# Reading a minibinder's interface with a DUF4440 protein

Target, a DUF4440 domain-containing protein from Pseudomonadota: MTGADDAQDHAEIDALIAAFYGAFDNRGGRATPAEALRDMFLPEAIVTRAAGSGTDTMTVDSFIAPRARMLSDGTLTDFHEWETHARTQVLRDIACRHSTYEKRGLYQGTPYDAGGAKLFQLVRTLRGWRIASIAWEDDP

Starting minibinder, 63 residues: SEQTRYREAVAERVMQEMEDHPDQAEAILQRLMRNRPPGMPREEYRKLLRPVVIFYLRTSIGF

The predicted pose of the binder on its target:
């Protein structure tokens, strides 16, 4: 792999993860692009939330559906999430990304904001880089 | 201050109740959001709601 190939892989992963975070943006009444979001993952990907009090392990669809509903039914409005810092390591056809984020919105009119961290595992497929797993935890 | 201590005590009790009864956590939050605690000034109530909402979303769904 050349240095240009490495830079291209990092740029593609950066774009994928920016699109992932941007998928939750519902400002201006924007709908969650559920099909595009689903396509960012391997079909068999595992998504795990840690919350101190327990864990929640999800499929791609069980991760997306309840969040898309909350973002569309008036519960959580003017919401967006963005990456604040990341480190990515690419090893040929696999990668990991250590990502921190912030998010902001209105929960039934009450200002809500949080930060946290997500760990992504990614694989290069014939169709490009895809998320193989996420584990994440919001800050306490 | 007395107001701050009251607000913090209410927040702690509400979040503890949510943690003890996760299947009722949303209903507990909705009750708080509809009913300002007795004797709590509106400014303190706004300060109360934000951390309870943060706690609820962190422990219930997350993004």

All structures and binding effects described here are computed predictions, not laboratory measurements.

The site includes a largely hydrophobic pocket lined by target Phe24, Arg67, Met70, Leu71, Leu76 and Phe79, and an aromatic patch at target Tyr107 and Tyr112. The binder's terminal loop reaches into the pocket, its second and third helices meet the patch, and the third also contacts acidic target Asp113 and Asp138.

Every mutation is made in the binder. Each mutant is compared with the parent sequence, meaning the best design so far.

## 1. Tryptophan in place of Arg50

After this mutation, does binding go down?

Prediction: Yes, it goes down sharply. Binder Arg50, in the third helix, forms a salt bridge with target Asp113. With tryptophan, the binder cannot be placed reliably, plausibly because a bulky, neutral ring cannot replace that charge pairing.

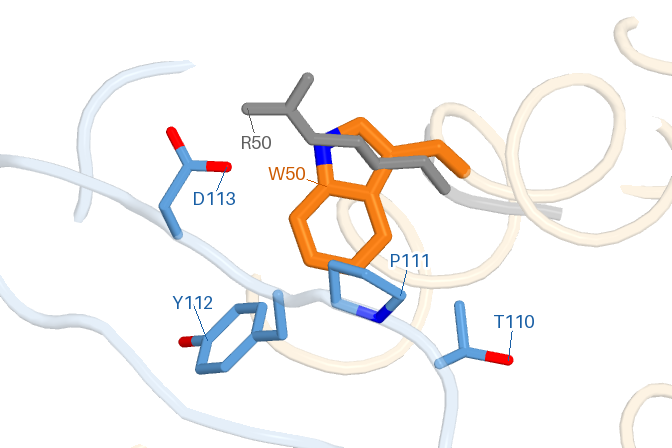
Tryptophan (orange) in place of Arg50 (gray), overlaid on the parent's pose, with target residues including Asp113 in blue. Here and below, any dashes link polar atoms that lie close in one sampled model; some don't hold up in repeat predictions, and the text doesn't count them.

## 2. Proline in place of Leu49

Were the binder to carry this proline, how would it fare?

Prediction: Likely far worse than the parent sequence. Binder Leu49 only grazes target Thr110, yet the mutant has no dependable pose. Proline lacks a backbone amide hydrogen and probably disrupts the third helix.

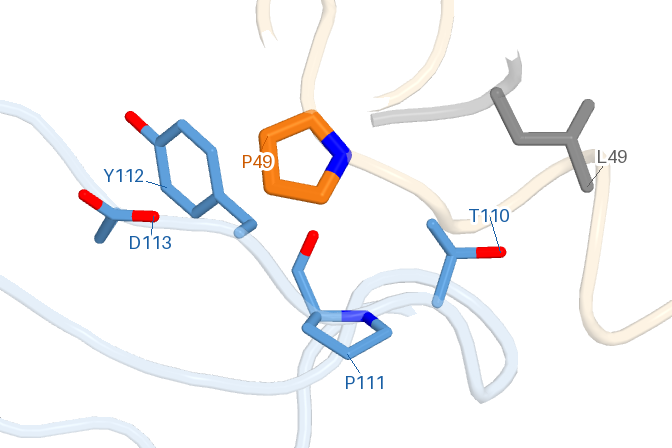
Proline in place of Leu49, overlaid on the parent's pose near target Thr110 and Pro111.

## 3. Methionine in place of Tyr56

Does this mutation compromise binding?

Prediction: Yes, severely. Binder Tyr56, in the third helix, rests against target Tyr107, whereas methionine leaves the binder's placement uncertain. A flexible chain may be a poor substitute for the rigid ring.

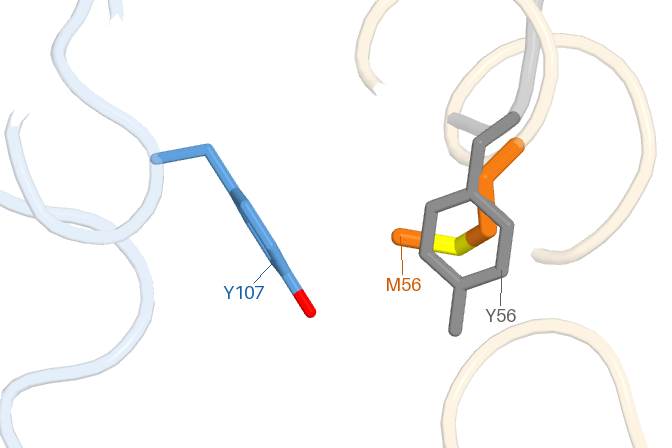
Methionine in place of Tyr56, with target Tyr107.

## 4. Methionine in place of Ile61

Is there any binding benefit from this mutation?

Prediction: Yes, a benefit, and this mutant becomes the parent sequence. Either loop residue lies against target Arg67 and Met70 and makes backbone hydrogen bonds to target Arg49 and Arg67.

The differences lie elsewhere. Binder Gln30 gains a hydrogen bond to target Tyr107, and binder Thr59 a backbone bond to target Arg49. Binder Tyr56 eases off target Tyr107, and binder Phe63 loses its backbone bond to target Trp136. Unbranched methionine may let the interface settle differently.

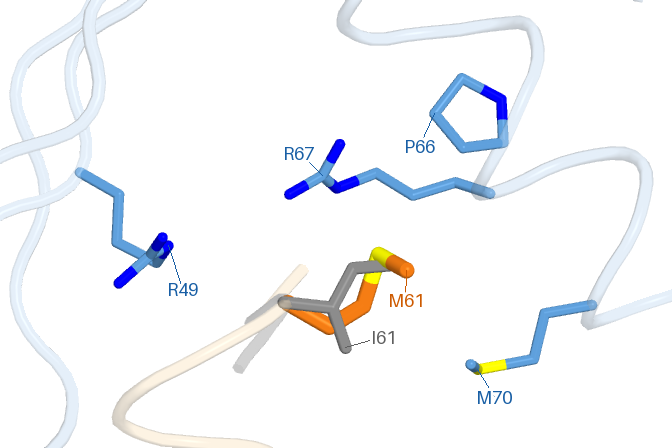
Methionine in place of Ile61, with target Arg49, Pro66, Arg67 and Met70.

## 5. Glutamate in place of Arg58

Does binding get worse or better with this mutant?

Prediction: Much worse, most likely. Binder Arg58, in the third helix, hydrogen-bonds to the backbone of target Ala51 and lies against target Asp138 and Pro140. Glutamate gains a salt bridge to target Lys103 and a hydrogen bond to target Tyr112, but brings negative charge close to target Asp138. That repulsion may outweigh the gains.

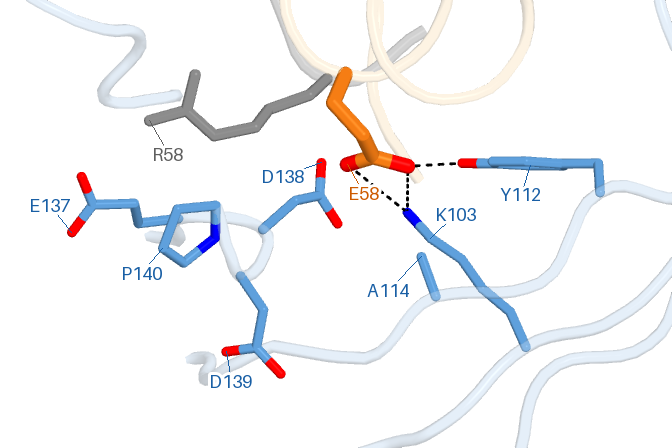
Glutamate in place of Arg58, with target Lys103, Tyr112, Asp138 and Pro140.

## 6. Valine in place of Leu57

What happens to binding if this valine is introduced?

Prediction: Binding decreases greatly. From the third helix, binder Leu57 spans target Met70, Tyr107 and Tyr112. The mutant lacks a trustworthy pose, perhaps because valine is too short to bridge them and is less suited to a helix.

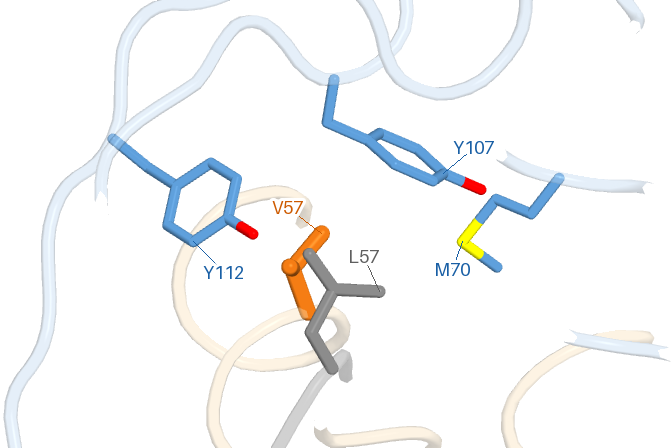
Valine in place of Leu57, with target Met70, Tyr107 and Tyr112.

## 7. Serine in place of Glu19

Does binding drop after this mutation?

Prediction: No, it stays about level, and the parent sequence is retained. Binder Glu19, in the first helix, merely brushes target Ser53, and serine makes no lasting contact. The position appears peripheral.

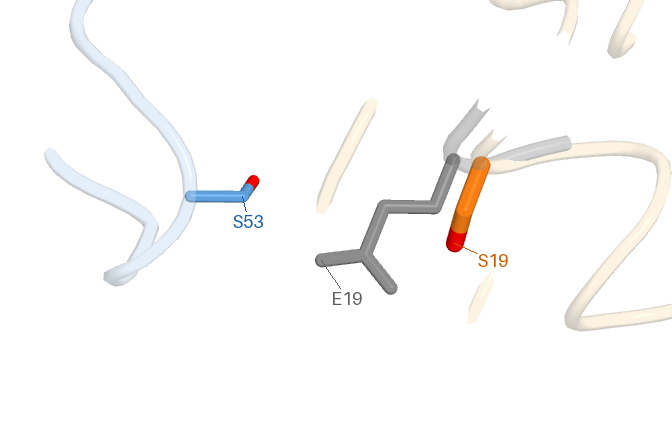
Serine in place of Glu19, with target Ser53.

## 8. Glutamate in place of Gly62

How would a binder carrying this glutamate fare?

Prediction: Likely far worse than the parent sequence. Binder Gly62, in the terminal loop, makes a backbone hydrogen bond to target Arg67. Glutamate only skims target Arg49 and Arg67, and other binder residues lose contacts with target Met70, Tyr107 and Tyr112. The loop may need a backbone shape that glycine adopts most easily.

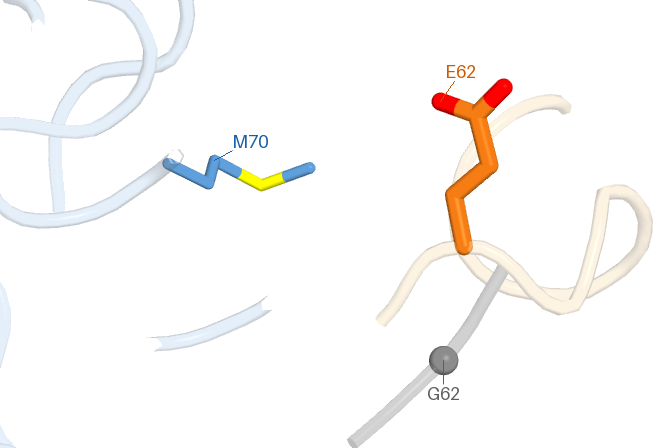
Glutamate in place of Gly62 near target Met70, with the parent overlaid on the mutant's pose.

## 9. Isoleucine in place of Leu49

Does this exchange compromise binding?

Prediction: Yes, it does. Both residues make only glancing contact with target Thr110. Binder Arg46 and Arg50 gain contact there, while binder Val53 loses its packing against target Tyr112. Isoleucine branches next to the backbone and may shift the third helix.

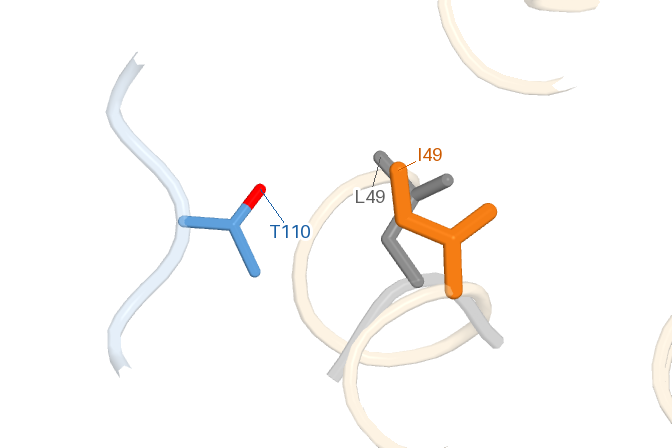
Isoleucine in place of Leu49, with target Thr110.

## 10. Isoleucine in place of Tyr56

Does this mutation bring any binding benefit?

Prediction: None, it is a serious liability. Binder Tyr56 now only grazes target Tyr107, yet isoleucine leaves the complex without a reliable arrangement. So faint a contact does not explain so large a loss.

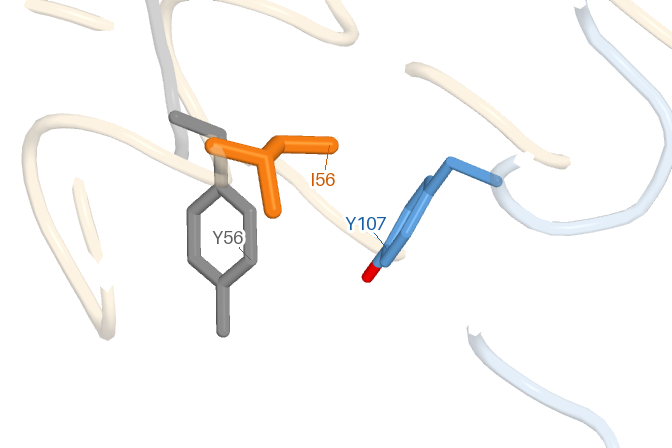
Isoleucine in place of Tyr56, with target Tyr107.

## 11. Phenylalanine in place of Ser60

Is binding worse or better with this mutant?

Prediction: Better, most likely, and the mutation joins Met61 in the parent sequence. At the end of the third helix, serine and phenylalanine alike scarcely reach target Arg49. However, binder Phe63 now also meets the target's own Phe63, so the benefit may come indirectly, from how the loop sits in the pocket.

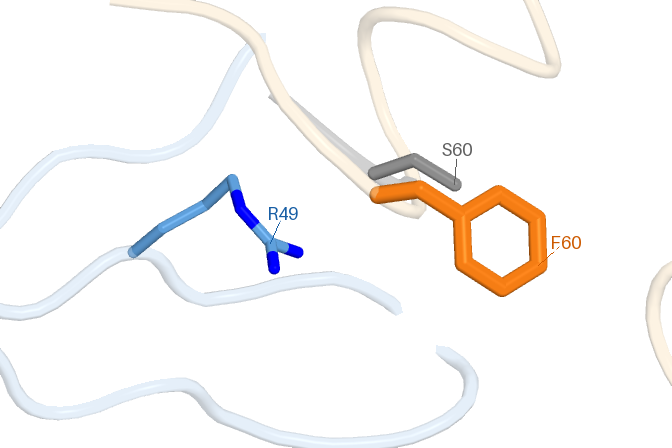
Phenylalanine in place of Ser60, with target Arg49.

## 12. Proline in place of Ile54

If this proline is introduced, what happens to binding?

Prediction: Binding decreases steeply. Proline keeps isoleucine's contact with target Tyr112, but binder Arg50 loses its salt bridge to target Asp113. Proline probably distorts the third helix, displacing the arginine a turn away.

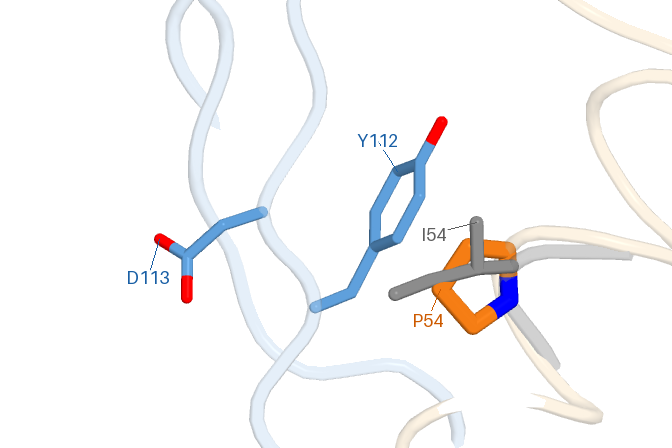
Proline in place of Ile54, with target Tyr112 and Asp113.

## 13. Leucine in place of Tyr56

Does binding fall after this mutation?

Prediction: Yes, it falls a long way. Leucine sits against target Tyr107 more fully than tyrosine does, and binder Glu26 gains a hydrogen bond to the same residue. These contacts leave the loss unexplained: added contact need not mean a better design.

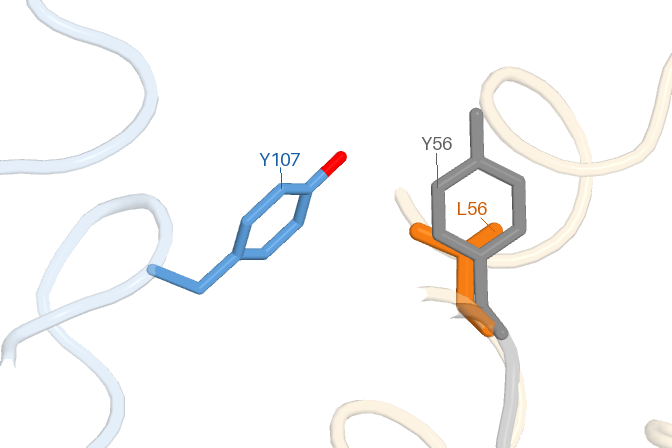
Leucine in place of Tyr56, with target Tyr107.

## 14. Lysine in place of Ile54

Were the binder to carry this lysine, how would it compare?

Prediction: Likely better than the parent sequence, and the mutation is carried forward. Lysine preserves the contact with target Tyr112, reaches target Ala114 and hydrogen-bonds to the backbone of target Asp113. Its hydrocarbon stem seems to do isoleucine's job while its amino tip adds a polar anchor.

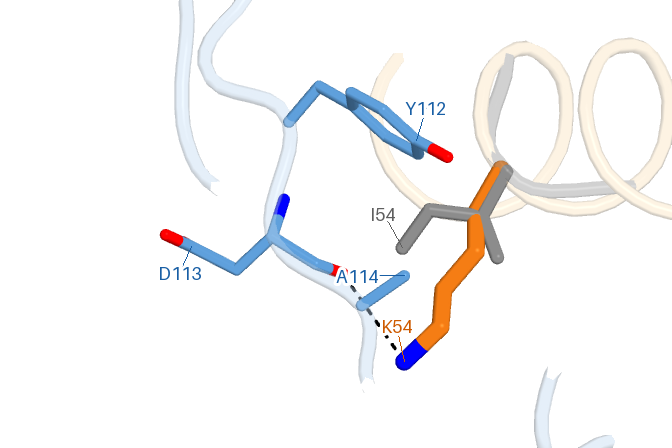
Lysine in place of Ile54, with target Tyr112, Asp113 and Ala114.

## 15. Valine in place of Tyr56

Is binding compromised relative to the parent sequence?

Prediction: Yes, badly. Tyrosine's light touch on target Tyr107 gives way to no persistent contact. Binder Lys54 and Phe60 lose their hydrogen bonds to target Asp113 and Arg49 respectively, although binder Met61 gains one to the latter. Tyrosine may help hold the third helix in position.

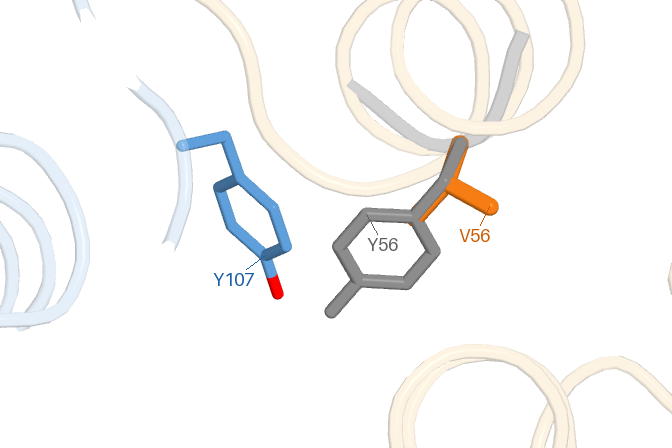
Valine in place of Tyr56, with target Tyr107.

## 16. Phenylalanine in place of Gly62

Does binding benefit from this ring?

Prediction: No, it is a major liability. Phenylalanine keeps the backbone bond to target Arg67 and adds packing against target Arg49, Asp56 and Met58. However, binder Gln30 loses its hydrogen bond to target Tyr107, and backbone bonding to target Arg49 shifts from binder Thr59 and Phe60 to binder Arg58. Accommodating a side chain here seems to unsettle the wider interface.

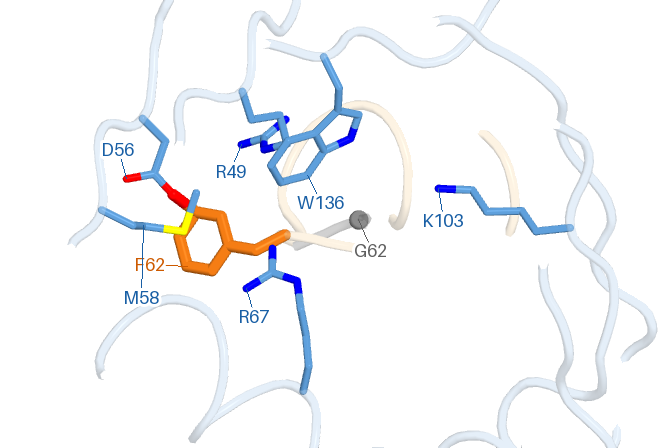
Phenylalanine in place of Gly62, with target Arg49, Asp56, Met58 and Arg67.

## 17. Leucine in place of Thr59

Does this mutation make binding worse or better?

Prediction: Most likely neither, so the parent sequence stands. Near the end of the third helix, leucine retains threonine's backbone bond to target Arg49 and adds contact with target Ala51. Hydrogen bonds from binder Arg58 to target Asp139 and from binder Met61 to target Arg67 disappear, possibly cancelling the gain.

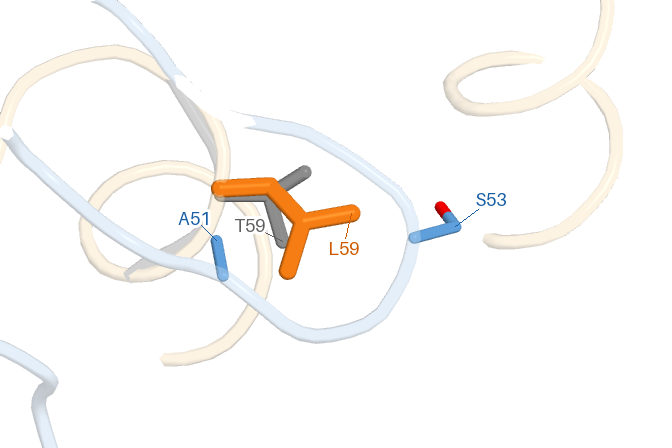
Leucine in place of Thr59, with target Ala51 and Ser53.

## 18. Serine in place of Phe63

What happens to binding when the binder ends in serine?

Prediction: Binding decreases. Binder Phe63 fills the hydrophobic pocket and bonds through its backbone to target Lys103. Serine instead hydrogen-bonds to target Glu81 and, through its backbone, to target Lys118. These polar contacts apparently cannot make up for the buried ring.

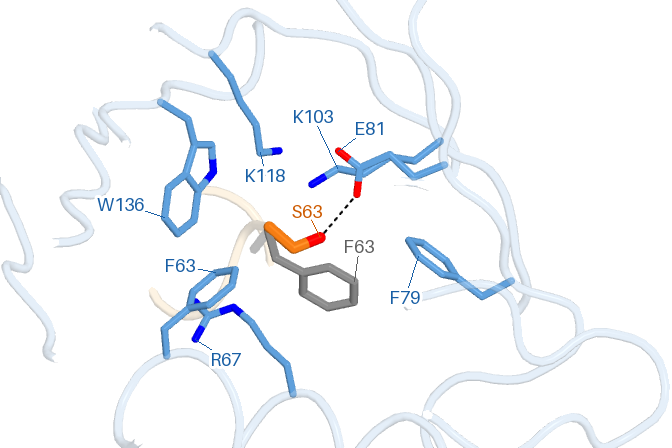
Serine in place of binder Phe63, with target Phe63, Phe79, Glu81, Lys103 and Lys118.

## 19. Methionine in place of Gly62

After this mutation, does binding decline?

Prediction: Yes, it declines sharply. Methionine retains the backbone bond to target Arg67 and leans on target Arg49 and Asp56, but binder Gln30, Lys54 and Thr59 lose hydrogen bonds to the target. Charged, aromatic and flexible replacements all fare poorly, suggesting that this position needs glycine's small size or backbone freedom.

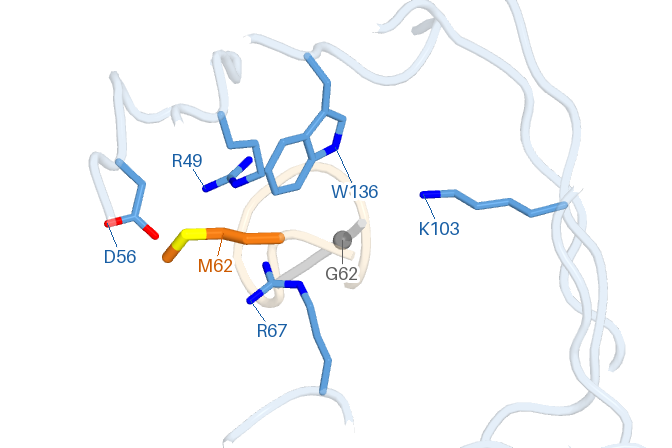
Methionine in place of Gly62, with target Arg49, Asp56 and Arg67.

## The resulting design

The best design overall is mutant 14: SEQTRYREAVAERVMQEMEDHPDQAEAILQRLMRNRPPGMPREEYRKLLRPVVKFYLRTFMGF

It carries lysine in place of Ile54, phenylalanine in place of Ser60 and methionine in place of Ile61. It is predicted to bind far better than the starting design, and its interface is modelled with confidence.

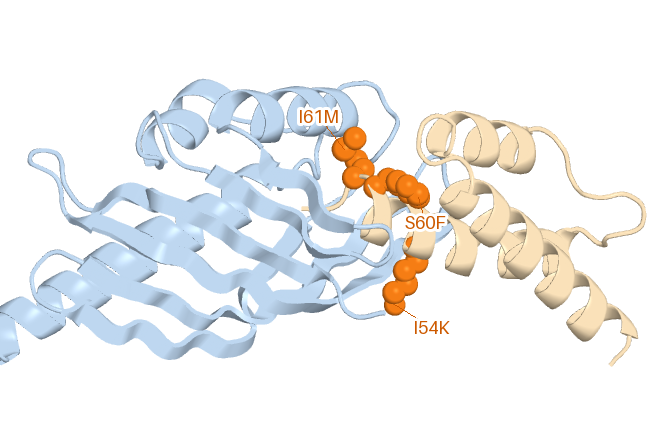
The final complex, with the target pale blue, the binder pale orange and the mutated side chains as orange spheres.

## What this target wants from a binder

At the pocket, the predictions favor a binder ending in Phe60, Met61, Gly62 and Phe63. The terminal ring occupies the hydrophobic cavity, and methionine lies along target Pro66, Arg67 and Met70. Nearby backbone groups hydrogen-bond to target Arg49, Arg67 and Lys103.

Over target Tyr107 and Tyr112, they favor hydrophobic cover with enough reach, notably binder Leu57. Binder Leu29, Met33, Val53 and the hydrogen-bonding Gln30 also meet this patch, though none is tested by mutation.

Toward the acidic residues, they favor long, positive side chains: binder Arg50 pairs with target Asp113, binder Lys54 reaches that residue's backbone, and binder Arg58 pairs with target Glu137.

Within the binder, the predictions argue against proline in the third helix, negative charge at position 58, a side chain at 62 and a small polar residue at 63. They also favor keeping binder Leu49 and Tyr56, which hardly contact the target but outperform every replacement tried, perhaps by supporting the binder's own shape.